Designing an antibody Fv against a NifU N-terminal domain protein

The target was the NIF system FeS cluster assembly NifU N-terminal domain-containing protein from Bacteria candidate phyla.

Target sequence: MNLYAQNILDHYKTPHYQKEVADATISHHEVNHSCGDALSIQLKVDGDRIKIYGFKGQGCAISMAAADMLGDLIAELSMDDILALTKEDLYEMLGIEISLRRSKCALLGLLAIQNAILEHQGGSKRSWNYYHI

Starting Fv, with VH and VL each numbered sequentially: VH: DVQLQESGPSLVKPSQTLSLTCSVTGDSVTSGVWSWIRKFPGNRLEYMGFVTPYGTTFYNPSLKSRISITRDTSKNQYYLDLNSVTTEDTATYYCANLGKGYWGQGTLVTVSA VL: DIVLTQSPATLSVTPGNSVSLSCRASQSVRYIRHWYQQKSHESPRLLIKYVDKRDSGIPSRFSGSGSGTDFTLSINSVETEDFGMYFCQQRKGLLRTFGGGTKLEIK

The predicted pose of the binder on its target:
Amino acid sequence: MNLYAQNILDHYKTPHYQKEVADATISHHEVNHSCGDALSIQLKVDGDRIKIYGFKGQGCAISMAAADMLGDLIAELSMDDILALTKEDLYEMLGIEISLRRSKCALLGLLAIQNAILEHQGGSKRSWNYYHI
Amino acid sequence: DVQLQESGPSLVKPSQTLSLTCSVTGDSVTSGVWSWIRKFPGNRLEYMGFVTPYGTTFYNPSLKSRISITRDTSKNQYYLDLNSVTTEDTATYYCANLGKGYWGQGTLVTVSA
Amino acid sequence: DIVLTQSPATLSVTPGNSVSLSCRASQSVRYIRHWYQQKSHESPRLLIKYVDKRDSGIPSRFSGSGSGTDFTLSINSVETEDFGMYFCQQRKGLLRTFGGGTKLEIK
Repeated sequence: MNLYAQNILDHYKTPHYQKEVADATISHHEVNHSCGDALSIQLKVDGDRIKIYGFKGQGCAISMAAADMLGDLIAELSMDDILALTKEDLYEMLGIEISLRRSKCALLGLLAIQNAILEHQGGSKRSWNYYHI
Repeated sequence: DVQLQESGPSLVKPSQTLSLTCSVTGDSVTSGVWSWIRKFPGNRLEYMGFVTPYGTTFYNPSLKSRISITRDTSKNQYYLDLNSVTTEDTATYYCANLGKGYWGQGTLVTVSA
Repeated sequence: DIVLTQSPATLSVTPGNSVSLSCRASQSVRYIRHWYQQKSHESPRLLIKYVDKRDSGIPSRFSGSGSGTDFTLSINSVETEDFGMYFCQQRKGLLRTFGGGTKLEIK
């Protein structure tokens, strides 16, 4: 197992953001219907920032690790920055090659977080087609 | 008061690995996002990458697989490794936490035979 | 990739005069434009965040503006402590890019 795969396993086995968020401003649920993976996202916002992030769900190691790794970024990004994240940004963060077959696993957390923000802002939700997969 | 101090060699030969240490006092490397940035002769700045509170990294695609940023929480340090350097990697290297506004003083690294 | 082109490369000014520094992006961008100042022998410091918001402690003579591809840092009544390098920065997602810089120097 290379160093990048170990980082994924570390985030999967010992997640830091798999938690409940007290007094969440935003709650959102997203499903990958291709495999049944699902995430529930809770956010507490302050201005253009997310103060607290938590997720709950079940899925493959890549889905859950990506959701946890995105938590590392949320304190450092505005909501507009998060909405600007691309699939390529996420793949670079994961540090492994993501096949088309695994694309939805990798992107479930990003889709869930971006749609949570869009719902809060009154915008249109994104579908998988947004990422060209 | 928070201080960031870069350390490492000032001269590196081409094809070798450039290795730098950022020592952080007054804050924890597990708090915030910790970056490396370099300034070339002629004053151009390049963002190199970061490490997150729990070890997630991002690297500038222009540096591809030659860059590695790591941390050691027991020493409150984080590190830059840049492999296969050329004279074009001659620059002043800064460690920084851009979100909190912390910058090191910078260290000049010259790549020369 | 997004390229930031700053102009002029060098700007000579007599203290008390006002100047404008230009930053042009190769693509229209919606997100994050910062301006940094770096004085001789110092580390960069953030002046302007989010196009037009001064960072804490930045004098009111500094202001930012712009949209689309064109962004401007204005310094009203330049003071002697303002001489140095100025960099624009933008971020798309996780990647940060800087302009080539404008050197502000005494005329």

All structures and outcomes described here are predictions from a structural model, plausible but never checked by experiment.

Trial 1. VH V33R, VH Y54L and VL Y31N together gave a poorer predicted binder than the starting design. These substitutions put a positive charge in CDR-H1 and removed aromatic rings from CDR-H2 and CDR-L1. Neither Fv could be placed reliably on the target, so there were no contacts to explain the difference. The starting design remained the current lead.

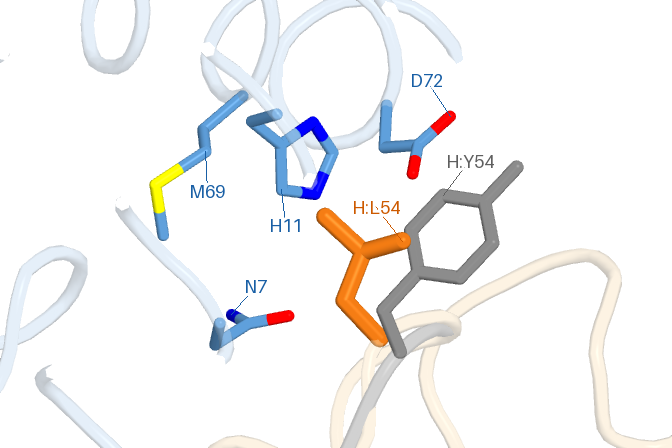
VH Y54L near target Asn7, His11, Met69 and Asp72, with the old binder laid onto the new pose; the old side chain is gray, the new one orange and the target's residues blue. The close-ups each come from a single predicted structure, whose polar contacts are dashed; only those that persist from model to model count as bonds in the text.

Trial 2. VL L94Y, in CDR-L3, ranked lower than the current lead. It exchanged a branched aliphatic side chain for a larger aromatic one with a hydroxyl group. The model again found no dependable binding arrangement, leaving the cause unknown, and VL Leu94 was kept.

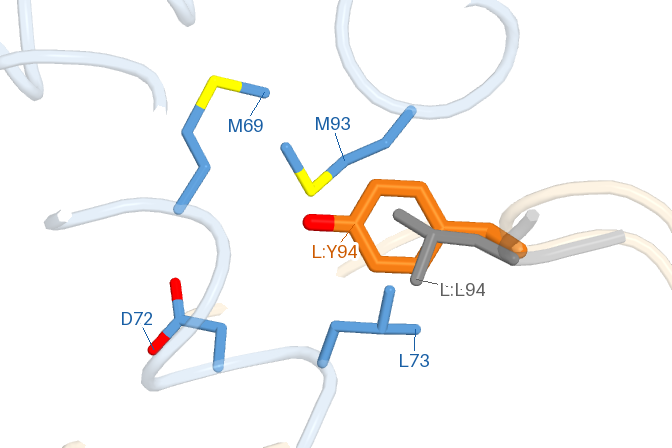
VL L94Y near target Met69, Asp72, Leu73 and Met93, with the old binder laid onto the new pose.

Trial 3. The combination of VH G55R, T56V and G99A was a far better predicted binder. A well-defined complex now appeared. In CDR-H2, VH Arg55 made a backbone hydrogen bond to target Asn7 and a salt bridge with target Asp10, while VH Val56 rested against the helical target residues Met69, Asp72 and Leu73. VH Ala99, in CDR-H3, only grazed target Glu76. Valine has the shape of threonine with a methyl in place of the hydroxyl, which plausibly suited the greasy methionine and leucine beside it. This trial could not divide the credit, and all three substitutions entered the current lead.

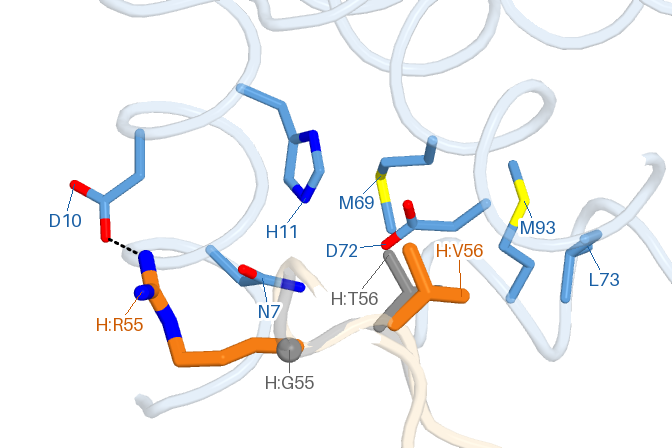
VH T56V and G55R with target Asn7, Asp10, Met69, Asp72 and Leu73.

Trial 4. Reverting one position, VH R55G, was predicted to be damaging. Glycine kept the backbone hydrogen bond to target Asn7 but lost the salt bridge with target Asp10. A close approach of like charges, VL Arg30 and target Arg126, also disappeared, without rescuing the variant. Because this substitution was made alone, it showed that arginine contributed, perhaps through its charge or by leaving the loop less flexible than glycine would. VH Arg55 stayed.

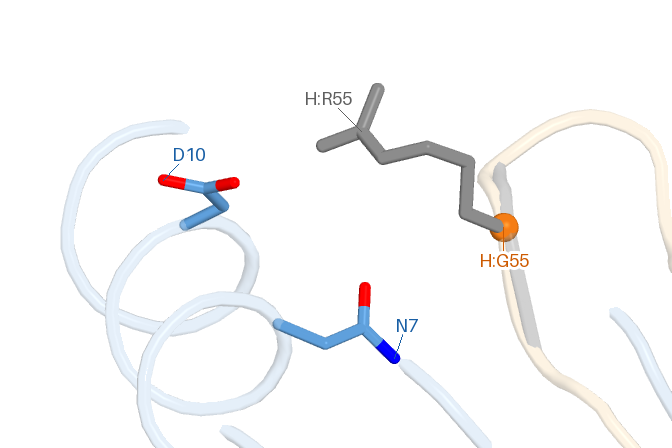
VH R55G with target Asn7 and Asp10.

Trial 5. With VH V33H, VH Y54E and VL G93T, the Fv was expected to be a much weaker binder. In the current lead, VH Val33 lay against target Glu76, and VL Gly93 brushed target Leu85 and Asp89. VH Tyr54 made backbone hydrogen bonds to target His11 and Asp72 and nestled against His16, Tyr17 and Asp72. The variant had no reliable placement. Glutamate at VH 54 removed the ring and put a negative charge near an aspartate, a plausible cause, though the other substitutions may have contributed. None was kept.

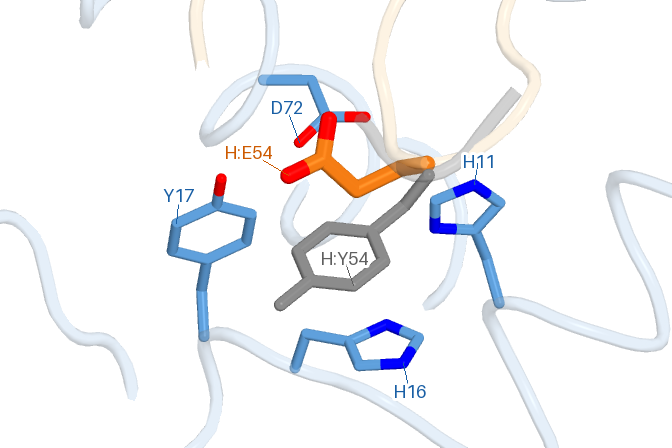
VH Y54E near target His11, His16, Tyr17 and Asp72, with the variant laid onto the earlier design's pose.

Trial 6. VH Y54F, VL R30F and VL Y50F ranked lower as a set. VH Phe54 reproduced the contacts of the tyrosine, suggesting that they did not require its hydroxyl. In CDR-L1, VL Phe30 removed the like-charge pairing with target Arg126 but found no stable partner. In CDR-L2, VL Phe50 lost the tyrosine's light contact with target Arg49, Ser78 and Asp81, a polar patch where a hydroxyl could be useful. The visible changes thus lay in VL, although no single substitution could be blamed. The current lead stood.

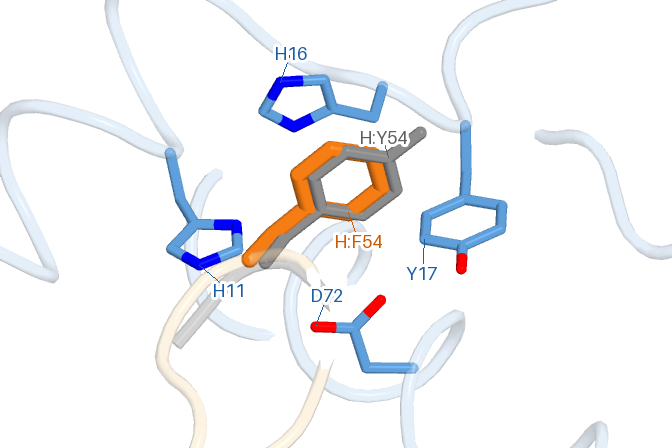
VH Y54F with target His11, His16, Tyr17 and Asp72.

Trial 7. A far poorer predicted binder came from combining VH F50L, VH Y54K and VL R91F. The model could no longer settle on a complex. In the current lead, VH Phe50 lay against target Leu73, VH Tyr54 sat beside target His16 and Tyr17, and VL Arg91 in CDR-L3 formed a salt bridge with target Asp81. The variant gave up both rings and the positive partner for that aspartate. Any of these losses might have been decisive, and the set was discarded.

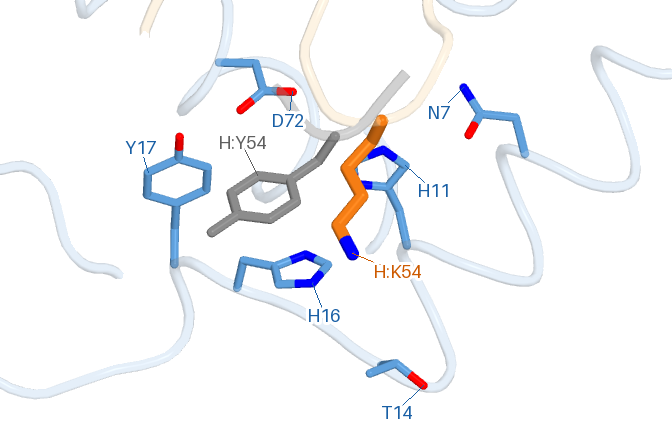
VH Y54K near target His11, His16, Tyr17 and Asp72, with the variant laid onto the earlier design's pose.

Trial 8. VH V56I alone was predicted to be highly damaging. Valine had touched target Met69, Asp72 and Leu73, whereas isoleucine kept Met69, lost the other two and met target His11 instead. The like-charge pairing of VL Arg30 with target Arg126 vanished here too. Both side chains are hydrophobic and branched at the beta carbon, so the likely problem was size: the extra carbon apparently did not fit where valine had. VH Val56 was retained.

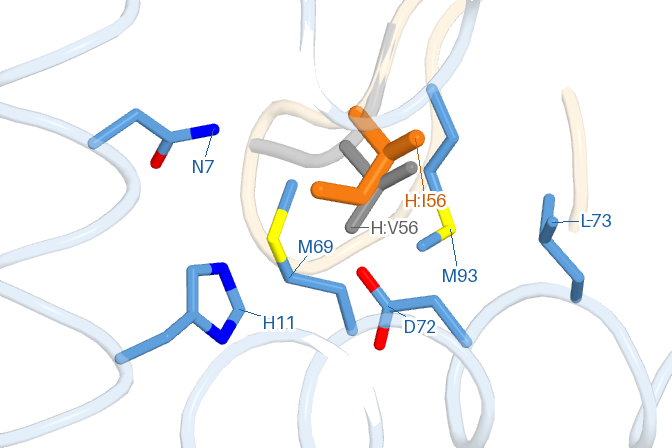
VH V56I with target His11, Met69, Asp72 and Leu73.

Trial 9. VH T52V, Y54E and V56P, all in CDR-H2, ranked far lower than the current lead. No trustworthy complex emerged. VH Thr52 had hydrogen-bonded to target Asp72, which a valine side chain cannot do. Glutamate again replaced the ring at VH 54 near that same aspartate, and proline constrained the backbone where VH Val56 had met target Met69 and Leu73. Each change was a credible cause, and none was carried forward.

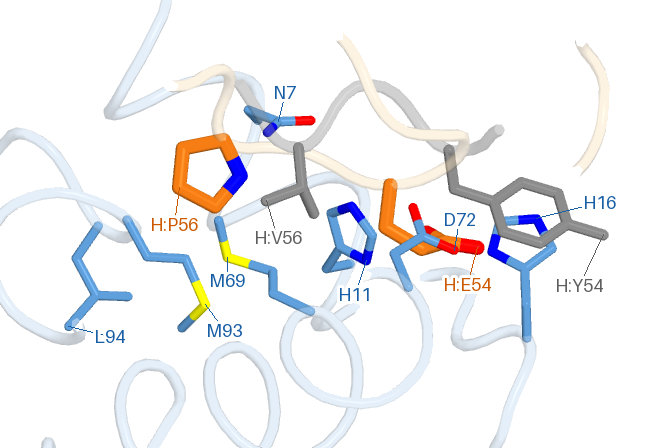
VH V56P and Y54E near target His11, His16, Met69 and Asp72, with the variant laid onto the earlier design's pose.

Trial 10. The single substitution VH T52I was expected to give a much weaker binder. Threonine had both leaned on target Asp72 and hydrogen-bonded to it, and with isoleucine the Fv lost its defined placement. A larger, nonpolar side chain probably crowded the carboxylate while offering it no hydrogen bond donor. The current lead was unchanged.

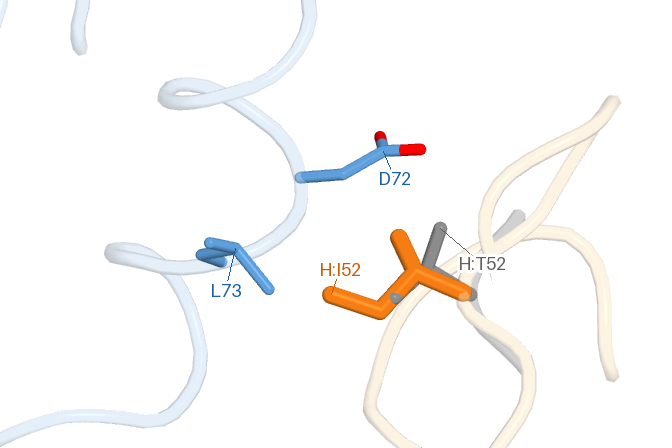
VH T52I near target Asp72 and Leu73, with the variant laid onto the earlier design's pose.

Trial 11. VH T52S was predicted to be advantageous. Serine preserved the hydrogen bond and close contact with target Asp72. In addition, VH Pro53 now pressed against Asp72, and VL Tyr50 gained a hydrogen bond to Arg49 on a target strand. Dropping threonine's methyl while keeping its hydroxyl may have let the loop sit closer. Together with the isoleucine result, this suggested that the position needed a small hydrogen bond donor. The variant became the current lead.

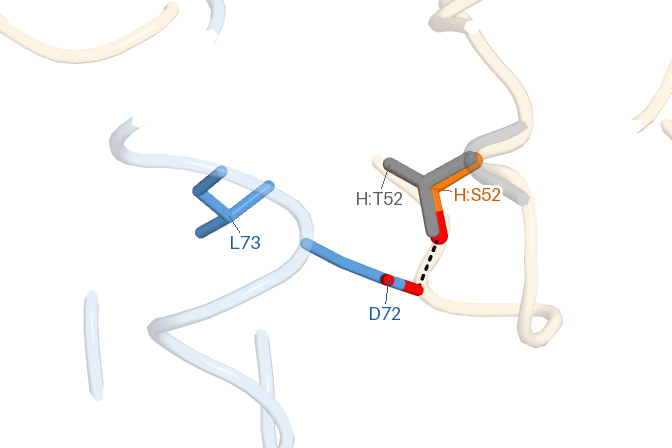
VH T52S with target Asp72 and Leu73.

Trial 12. VH P53L, VL Y31F and VL Y50S made the Fv a poorer predicted binder. VH Leu53 only skimmed target Asp72, where proline had fitted closely. VL Ser50, probably too short to reach, lost the hydrogen bond to target Arg49. VL Phe31 kept the tyrosine's contact with target Ala84, and VL Leu94 picked up one with target Asp89. The losses seemed to outweigh that gain, though their separate costs were unknown, and the substitutions were dropped.

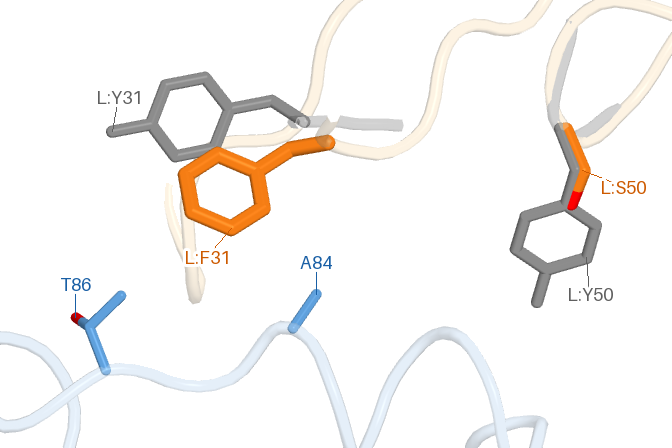
VL Y50S and Y31F, with target Ala84 and Thr86 drawn and the old binder laid onto the new pose.

Trial 13. VH Y54H, VH T57I and VL I32A together ranked higher. VH His54 kept the tyrosine's backbone hydrogen bonds and its contacts with target His16, Tyr17 and Asp72, and added side-chain hydrogen bonds to His16 and Asp72. An imidazole offers both a flat ring and polar nitrogens, which appeared to suit this polar, aromatic site. VH Ile57 lightly touched target Leu3, Tyr4 and Asn7, where threonine had reached only Tyr4. VL Ala32 had less contact with target Asp81 than isoleucine had, while VL Tyr50 settled against target Ser78. Histidine offered the clearest explanation but was not tested alone. All three joined the current lead.

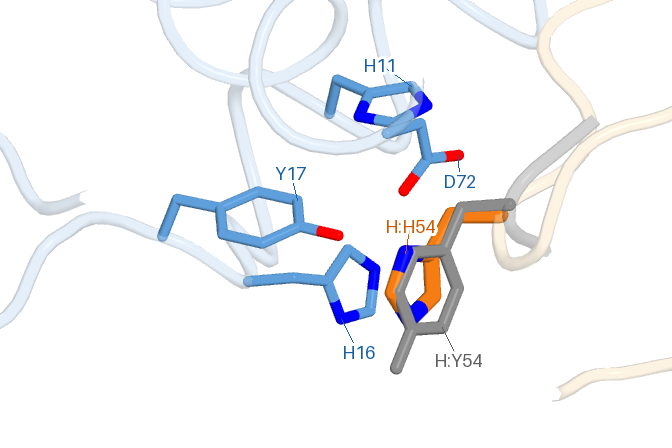
VH Y54H with target His11, His16, Tyr17 and Asp72.

Trial 14. Introducing VH G32I, VH F50K and VL G93S was predicted to be severely damaging. The binding arrangement became uncertain. Lysine replaced the ring that had covered target Leu73, a poor chemical match for a hydrophobic surface. The glycines had lain at the margins, VH Gly32 by target Glu76 and VL Gly93 by target Leu85 and Asp89, where added side chains might have crowded the target or strained the loops. These causes could not be separated, and the current lead was kept.

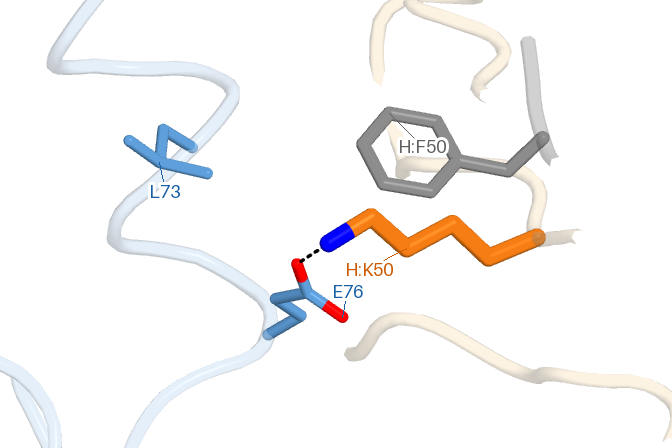
VH F50K with target Leu73 and Glu76.

Trial 15. VH V33P, R55I and F58S yielded a far poorer predicted binder. VH Pro33 still touched target Glu76, and VH Ile55 kept the backbone hydrogen bond to target Asn7, by now the arginine's only steady contact. VH Ser58 traded phenylalanine's broad contact with target Glu92 for a hydrogen bond, and VL Tyr50 lost a hydrogen bond to target Asp81. These modest changes did not fully explain so large a drop. None of the substitutions was adopted.

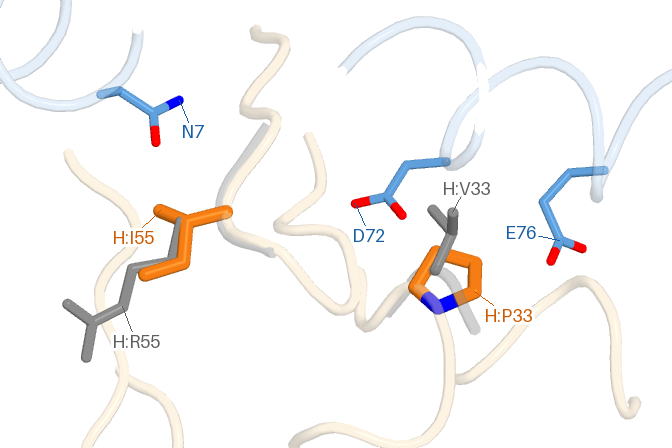
VH R55I and V33P with target Asn7, Asp72 and Glu76.

The best design overall came from trial 13 and was a far better predicted binder than the start. It carried VH T52S, Y54H, G55R, T56V, T57I and G99A, plus VL I32A.

Final Fv: VH: DVQLQESGPSLVKPSQTLSLTCSVTGDSVTSGVWSWIRKFPGNRLEYMGFVSPHRVIFYNPSLKSRISITRDTSKNQYYLDLNSVTTEDTATYYCANLAKGYWGQGTLVTVSA VL: DIVLTQSPATLSVTPGNSVSLSCRASQSVRYARHWYQQKSHESPRLLIKYVDKRDSGIPSRFSGSGSGTDFTLSINSVETEDFGMYFCQQRKGLLRTFGGGTKLEIK

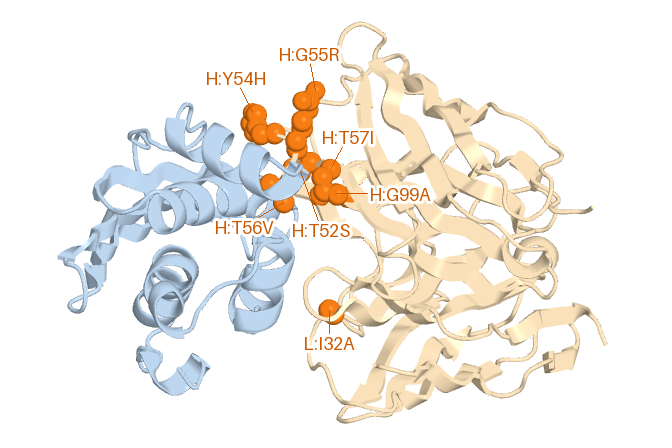
The final complex, with the target pale blue, the binder pale orange and the side chains that differ from the start as orange spheres.

For this target, the predictions favor an interface centered on CDR-H2 and target Asp72. Single substitutions gave the firmest guidance: a small hydroxyl side chain at VH 52, arginine over glycine at VH 55 beside target Asn7, and valine at VH 56 against target Met69 and Leu73. The combined trials also favor proline at VH 53 and a ring at VH 54, with histidine able to hydrogen-bond to target His16 and Asp72.

Around this core, the model placed VH Phe50 and VL Leu94 on target Leu73, VH Val33 on target Glu76, and VH Phe58 and the framework residue VH Lys64 at target Glu92. VL Tyr31 met target Asp80, VL Tyr50 hydrogen-bonded to target Arg49 and Asp81, and VL Arg91 formed a salt bridge with Asp81. The predictions argue most clearly against nonpolar bulk at VH 52 and even the small step up to isoleucine at VH 56. Less directly, they disfavor glutamate or lysine at VH 54 and replacing VH Phe50, VL Tyr50 or VL Arg91.